# Tuning a minibinder against glutamyl-tRNA amidotransferase

The target is glutamyl-tRNA amidotransferase from a Flavobacteriales bacterium, possibly just one domain of it.

Target sequence: MSIQEQINIDIIKSMKNKDSERLEALRAAKSALLLECSKDGRNIVEDDKAIKIIAKLVKQRKDASEIYVSQKRNDLAQIEINQSTYLQTYLPEQIDSNQLVIIVKEVVQEMNAKSNKDFGRCMSFLTKKLKGRAEGKVISELLKKELS

Starting binder: DRSPEDAFRLLRKYVRRNGGLREEAREAIARLEEIARSPDPEARRRAAQAIELLEELIRQTAARIERAVEAVRSN

Modelled complex:
Amino acid sequence: MSIQEQINIDIIKSMKNKDSERLEALRAAKSALLLECSKDGRNIVEDDKAIKIIAKLVKQRKDASEIYVSQKRNDLAQIEINQSTYLQTYLPEQIDSNQLVIIVKEVVQEMNAKSNKDFGRCMSFLTKKLKGRAEGKVISELLKKELS
Amino acid sequence: DRSPEDAFRLLRKYVRRNGGLREEAREAIARLEEIARSPDPEARRRAAQAIELLEELIRQTAARIERAVEAVRSN
């Protein structure tokens, strides 16, 4: 069952359960997937694309929560965190930070990367390898540290 | 805990990204409105449903932008 199909099913369940907070997050995901479909004239989004789209929605909510925390609006931050959590269930299991450090070090070594001139090719490889399992900002920070 | 400069930078980036999403949605609605005039009744039905969802995306995105701007401006 595709991510897109599972989202449609979970929307129906959320309506039946009157889970309005989850329903709002899931309808945002459905709308974003539909926007992607409109570009190709198709009704189906492959899981690889769906993961990228949903990861962006998660990041947007996490970015909003950072703004709200910085403004001491933890009430608004919590709403964003909740929605990001519901959306994250459709993404592959996230790699913890300790494992991510190990993976970045292994890739740098395997690609024989030695300096910042290698950043682009290592970043491209890591982004593809980790596909939605880690934030690009975190990968980038670790890679910069490793190549410095 | 961030400096005021960092908060404004985060807000501008957030607003820009969400503004781009709204513009993409508006462009998609314009294309779908042409399909909504198709002689094919299934195509019309699917286009109408798609437009409704994209209009919701636009409204939600506007509300999110407004809340973030208000939070920063009130502080």

All structures and binding effects described here come from computation rather than measurement.

## Trial 1

Q: What does Y14Q + E56R do to the starting binder?

A: It is predicted to impair binding. On the binder's first helix, Y14 rests against target A64 and I67, and glutamine trades that packing for a hydrogen bond to the backbone of target Q60. On the second helix, E56R turns a salt bridge with target R27 into a meeting of two positive charges. Either could hurt. The starting design remains the incumbent, the best so far.

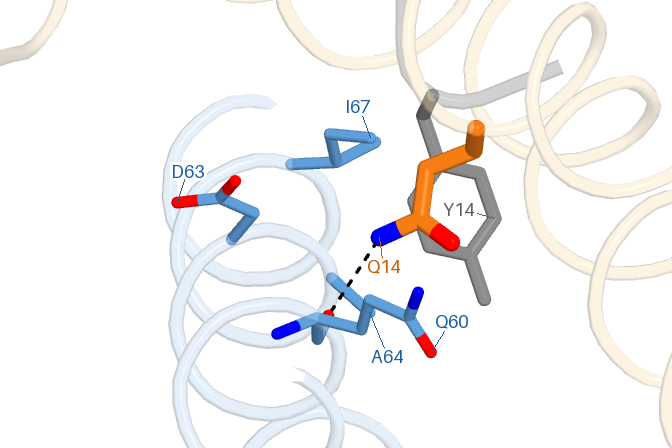
Y14Q beside target Q60, D63, A64 and I67, with the old side chain gray, the new one orange and target residues blue. The close-ups each come from a single predicted structure, whose polar contacts are dashed; only those that persist from model to model count as bonds in the text.

## Trial 2

Q: How does L11A + R64Q fare?

A: The pair is computed to be strongly unfavorable. Binder L11 packs against target I67, which alanine hardly reaches. Binder R64 lies along target R61, despite their shared charge, and forms a salt bridge with target E80. The shorter, neutral glutamine only grazes them. Binder A68 also loses its backbone hydrogen bond to target Y68.

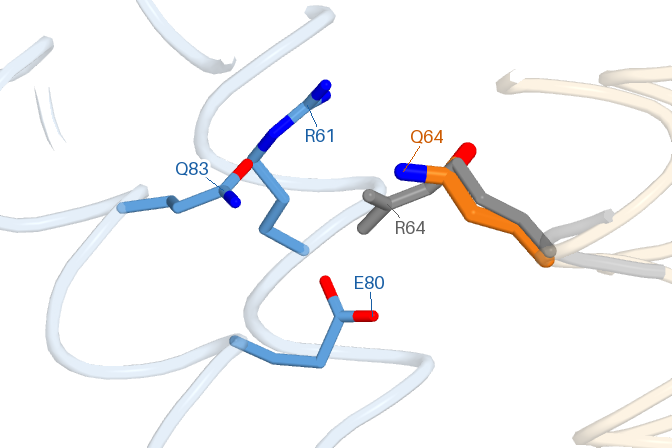
R64Q with target R61, E80 and Q83.

## Trial 3

Q: What happens with R64W + V72I?

A: Binding is predicted to be severely impaired. No reliable bound arrangement emerges, so the new contacts are unknown. Tryptophan cannot reproduce binder R64's salt bridge to target E80, which is a plausible cause, but the enlargement of binder V72 against target Q71 may also contribute.

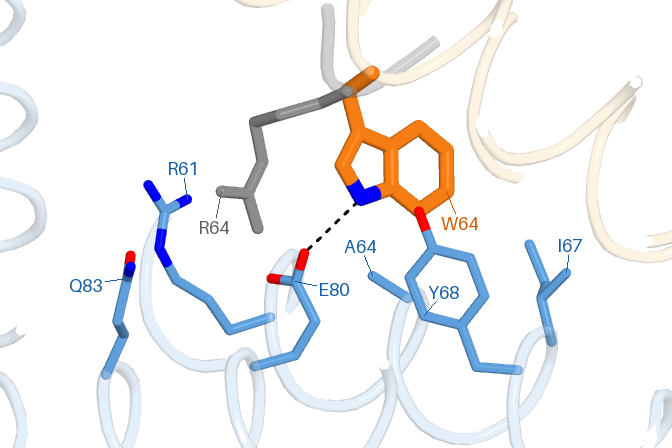
R64W with target R61, A64, I67, Y68, E80 and Q83.

## Trial 4

Q: What about A50S + A71Y, both on the second helix?

A: This is computed to be highly unfavorable, and the binder's placement is too uncertain to read contacts from. In the incumbent, binder A50 sits against target L34 and binder A71 against target Y68. A hydroxyl may suit the first spot poorly, or a large ring may be awkward at the second.

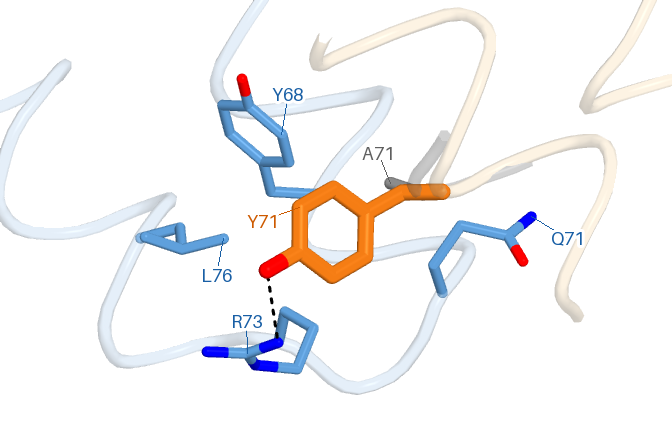
A71Y with target Y68, Q71, R73 and L76.

## Trial 5

Q: What is the effect of E5R + L32H + L53I?

A: The trio is predicted to improve binding and becomes the incumbent. Binder H32 makes a hydrogen bond to target S38 that leucine's side chain could not, while binder R31 shifts its own bond to the S38 backbone. Binder L53 packed on target K30 and made a backbone hydrogen bond to S31, whereas I53 packs on S31 and L34.

Binder position 5 has no lasting contact either way, and binder E56 loses its salt bridge to target R27. The new hydrogen bond and the repacking are both plausible sources of the gain.

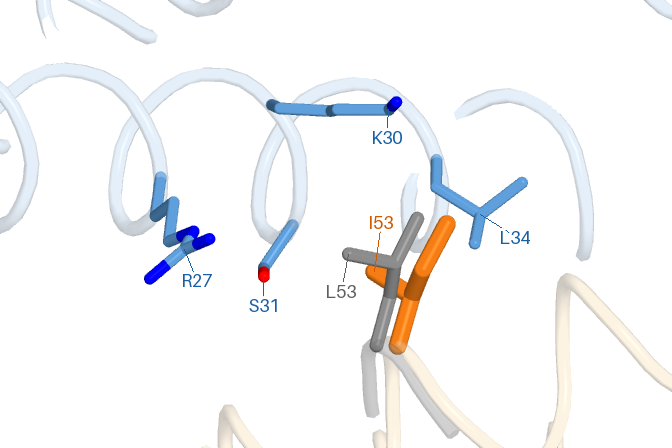
L53I with target R27, K30, S31 and L34.

## Trial 6

Q: How does the new incumbent respond to L11V + R31H + A71Y?

A: The predicted result is a large impairment of binding. Binder V11 packs on target I67, which L11 now only brushes, but the shorter H31 loses the bond to target S38. Binder Y71 leaves target Y68 for Q71, R73 and L76, hydrogen bonding to R73. Meanwhile binder A68 loses its backbone bond, and V72 and N75 stop packing on target Q71. The ring may gain its contacts by displacing the end of the helix.

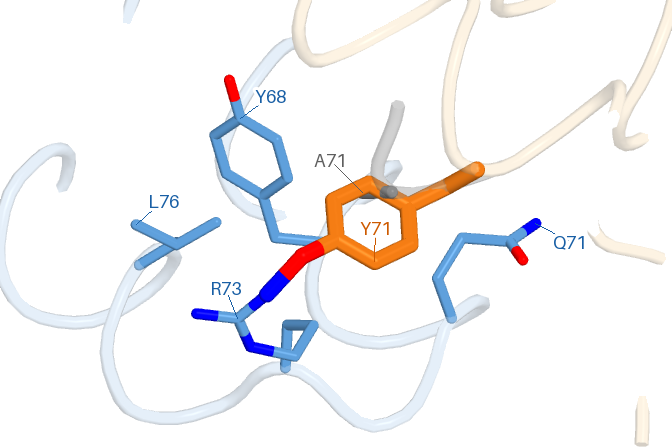
A71Y beside target Y68, Q71, R73 and L76.

## Trial 7

Q: Where does I53G + A71L lead?

A: It is computed to be unfavorable. Glycine strips away most of binder position 53's packing on target S31 and L34, and it generally destabilizes helices. Binder L71 reaches target Y68 and R73, but binder A68's backbone bond disappears again. This fits a preference for a small residue at 71, though the glycine alone could explain the result.

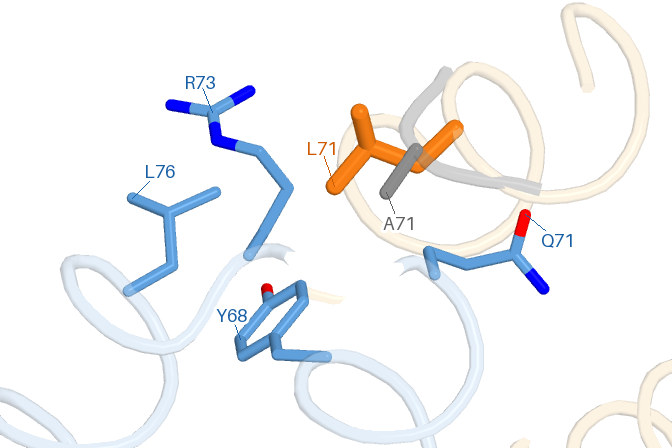
A71L with target Y68, Q71, R73 and L76.

## Trial 8

Q: What comes of E24D + L57V + R67H?

A: Together they are predicted to impair binding sharply. Binder D24 keeps both the packing on target L35 and the salt bridge to K39. Binder V57 still meets target S31 but no longer L35, and H67 gives up most of R67's contact with target Y68. The hydrogen bonds from binder H32 and A68 also go. Shorter side chains may leave the interface looser at several points.

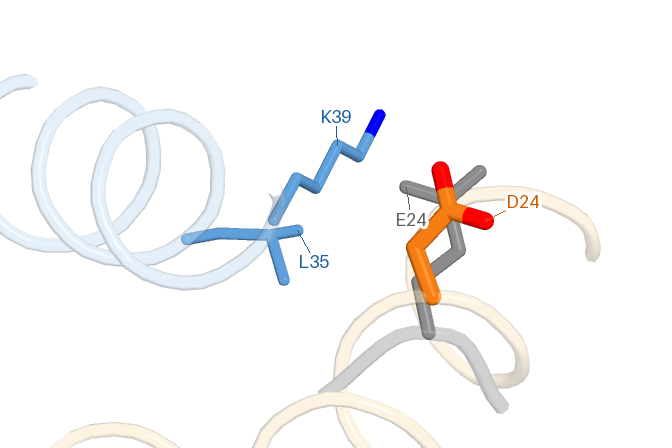
E24D with target L35 and K39.

## Trial 9

Q: What do three charged residues, A28E + A50R + L54E, do?

A: They are computed to be unfavorable. Binder E28 finds no stable partner, R50 packs on target L35 where alanine met L34, and E54 loses most of leucine's contact with L35. The pose shifts: binder Q60 now bonds to target S31 and binder R67 pairs with target E24, while the binder's own E24 leaves target L35 and K39. Charges probably sit poorly against this leucine patch.

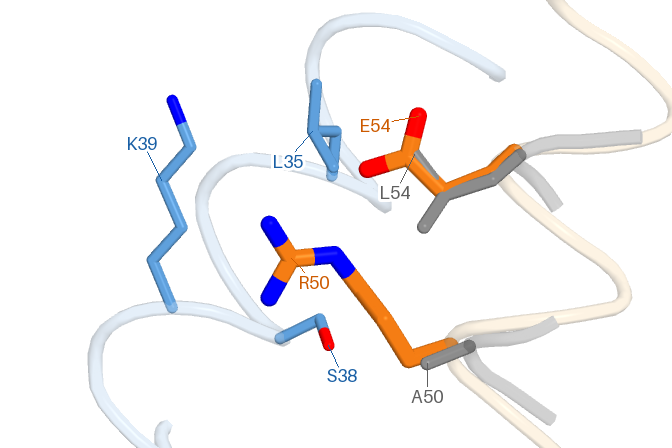
A50R and L54E with target L35, S38 and K39, the old binder laid onto the new pose.

## Trial 10

Q: How does L11Y + L21A + E24R compare with the incumbent?

A: It is predicted to impair binding. Binder Y11 makes only glancing contact with target I67, as leucine did, and L21A removes most of a contact with target L35. Binder R24 still packs on L35, but loses the salt bridge to target K39 and approaches the positive K56. Thinner packing and repulsion are both reasonable explanations.

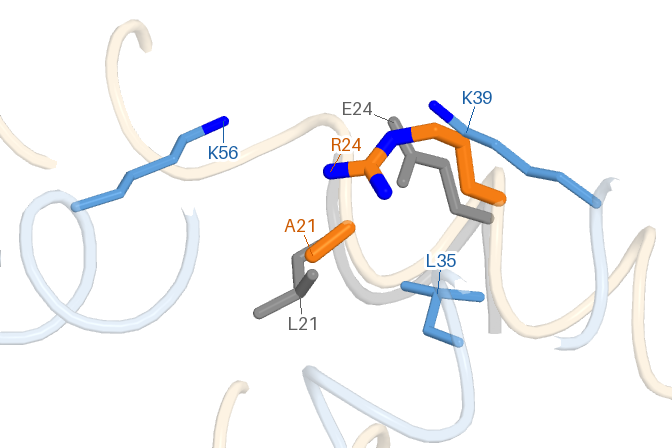
E24R and L21A with target L35, K39 and K56.

## Trial 11

Q: What happens with a pair of leucines, A28L + R31L?

A: The computed effect is strongly unfavorable. Binder L28 packs on target L35, S38 and K39, far more than alanine did, and binder R64 picks up packing on target R61. However, L31 cannot make arginine's hydrogen bond to the target S38 backbone, and binder A50 comes off target L34. Extra bulk at 28 may wedge the surfaces apart, or the arginine may be missed.

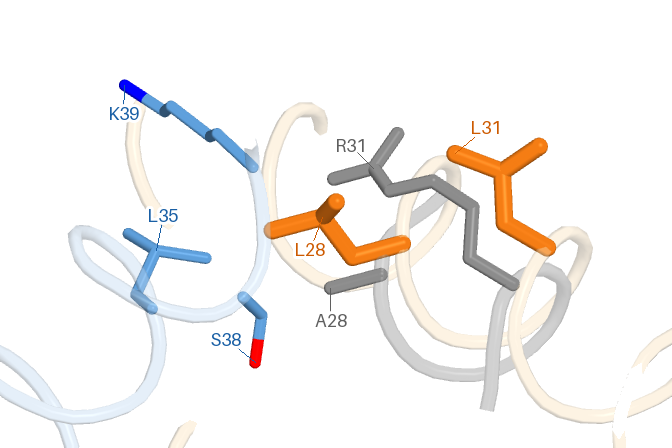
A28L and R31L with target L35, S38 and K39.

## Trial 12

Q: What does A43E + E55Q + Q60S change?

A: Predicted binding stays about the same, so the incumbent is kept. Binder positions 43 and 55 have no consistent target contact before or after. Binder Q60 only skims target E24, so serine presumably gives up little by falling out of reach.

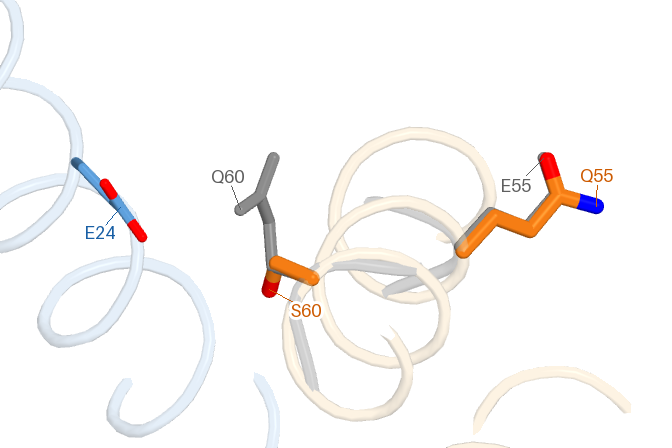
Q60S and E55Q with target E24.

## Trial 13

Q: What is the result of R2H + A68I + V72N?

A: The set is computed to be roughly neutral and is not carried forward. Binder H2 drops a faint contact with target E66. Binder I68 keeps the backbone bond to target Y68, adds one to Q71 and packs on A64, I67 and Y68. Binder N72 swaps packing on target Q71 for a hydrogen bond. Binder L11 and I53 gain contacts too, but R31 and N75 lose hydrogen bonds, so the changes may cancel.

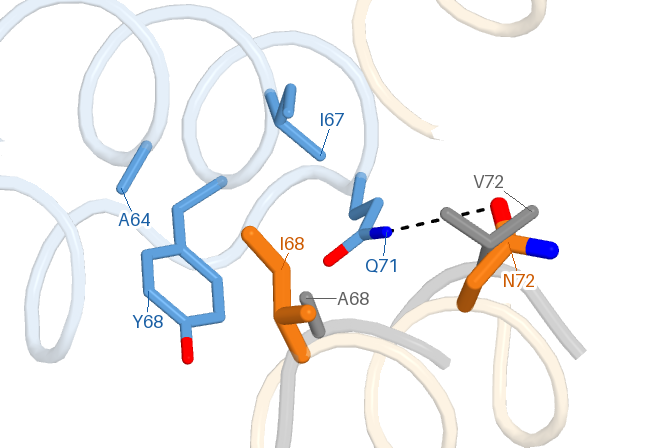
A68I and V72N with target A64, I67, Y68 and Q71.

## Trial 14

Q: How does I53V + R67F do?

A: Binding is predicted to be impaired. Binder V53 still packs on target S31 and L34, and even adds a backbone hydrogen bond to S31. Binder F67 makes little of arginine's contact with target Y68, and binder R31 loses its bond to target S38. As with histidine, a ring at 67 seems a poor substitute for a long, flexible chain, though neither was tested alone.

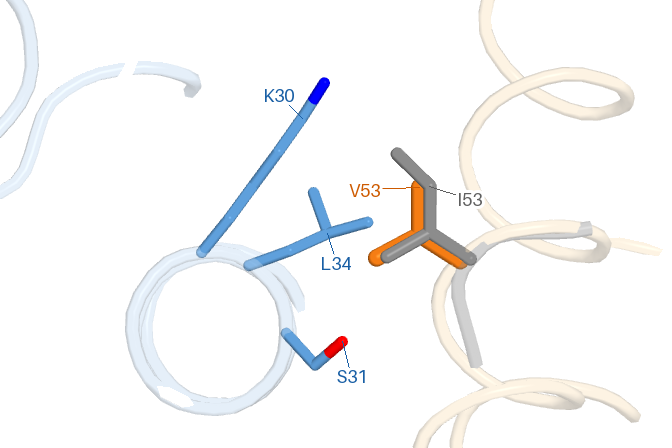
I53V with target K30, S31 and L34.

## Trial 15

Q: What follows from Y14W + E24D + A25R?

A: This combination is computed to be very unfavorable. Binder W14 looks well placed, packing on target D63, A64 and I67 and bonding to the Q60 backbone. Binder D24 loses the salt bridge to target K39 and most of its L35 contact, R25 scarcely meets L35, and binder L10 leaves target E66. These losses do not clearly account for so large a setback.

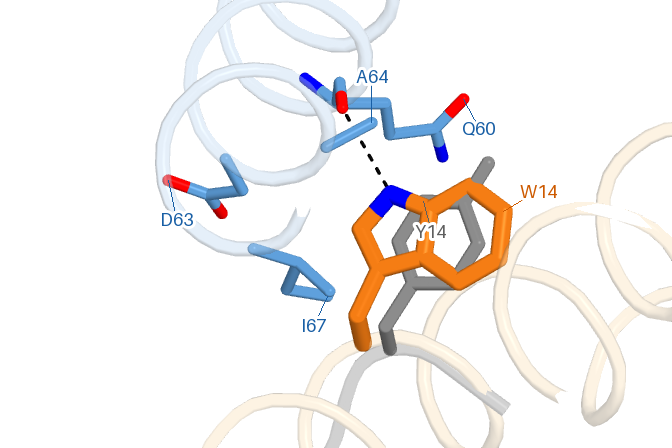
Y14W with target Q60, D63, A64 and I67.

## Trial 16

Q: What does A7L + G19Q do?

A: It is predicted to improve binding and takes over as the incumbent. Binder A7 only brushed target S70 and Q71, whereas leucine packs on I67. Binder L11 now packs there too, and L10 meets target D63. Binder Q19 has no regular target contact, though replacing glycine may steady the helix.

The gain comes even though binder E24 loses its salt bridge to target K39 and binder R2 nears the positive target K137. Fuller hydrophobic cover of I67 is a likely reason, but the two mutations are not separated.

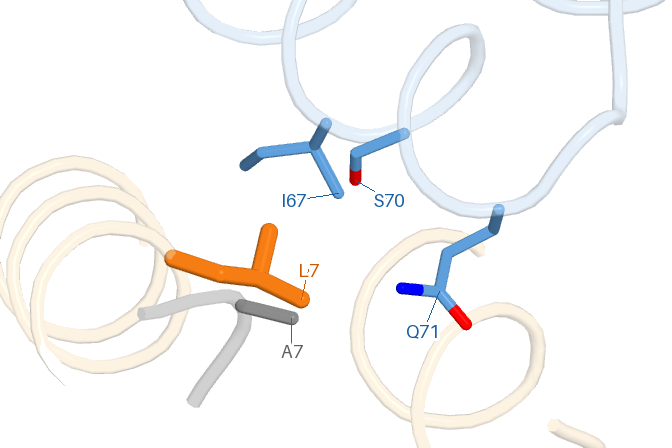
A7L with target I67, S70 and Q71.

## Trial 17

Q: How does this incumbent take D6A + K13R + Q60R?

A: Predicted binding is essentially unchanged, and the incumbent stays. Binder position 6 remains without a steady partner, and R13 preserves lysine's salt bridge to target D63, near K59. Binder R60 gains a salt bridge to target E24 but lies against the positive R27, so attraction and repulsion may offset each other. Binder Y14 and N18 also lose contacts with the target's Q60.

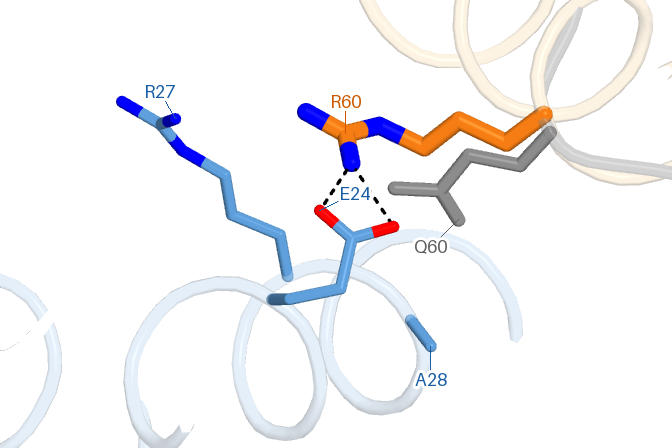
Q60R with target E24, R27 and A28.

## Trial 18

Q: And what about R12D + Q60R?

A: The pair is computed to make little difference and is not kept. Binder position 12 has no persistent target contact with either charge. Binder R60 again lies against target R27, this time without the salt bridge, and binder N18 loses its bond to target Q60. With serine and arginine both tolerated, binder position 60 seems to matter little.

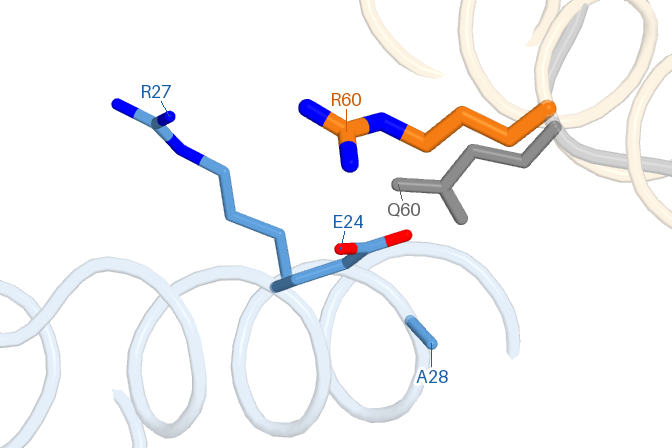
Q60R beside target E24, R27 and A28.

## What this target wants from a binder

The best design overall comes from trial 16 and carries E5R + A7L + G19Q + L32H + L53I. It is predicted to bind better than the start, with a confidently modelled interface.

Final binder: DRSPRDLFRLLRKYVRRNQGLREEAREAIARHEEIARSPDPEARRRAAQAIEILEELIRQTAARIERAVEAVRSN

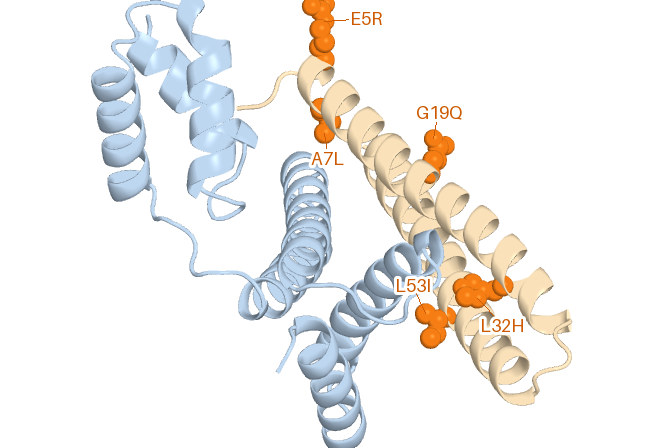
The final complex, with the target pale blue, the binder pale orange and side chains that differ from the start as orange spheres.

Every trial combines mutations, so preferences at single positions are inferences. The predictions favor hydrophobic cover of two patches. Binder L7, L10, L11 and Y14 surround target I67, while binder A50, I53, L54 and L57 cover target S31, L34 and L35.

Around these, they favor polar groups with enough reach: binder R64 toward target E80 and Q83, R31 and H32 toward S38, and a positive residue at 13 toward D63. Near the binder's tail, they favor arginine at 67, a small residue at 71 and an intact backbone bond from position 68 to target Y68. Binder positions 6, 12, 43, 55 and 60 appear tolerant.

The predictions argue against trimming the packing residues, putting charges against target L34 and L35, enlarging binder A71, and replacing binder R31, R64 or R67. Every design that changes binder Y14 or E24 also fares worse, although the E24 salt bridge itself appears dispensable. Extra contacts at one position seem to help only when the rest of the interface stays seated.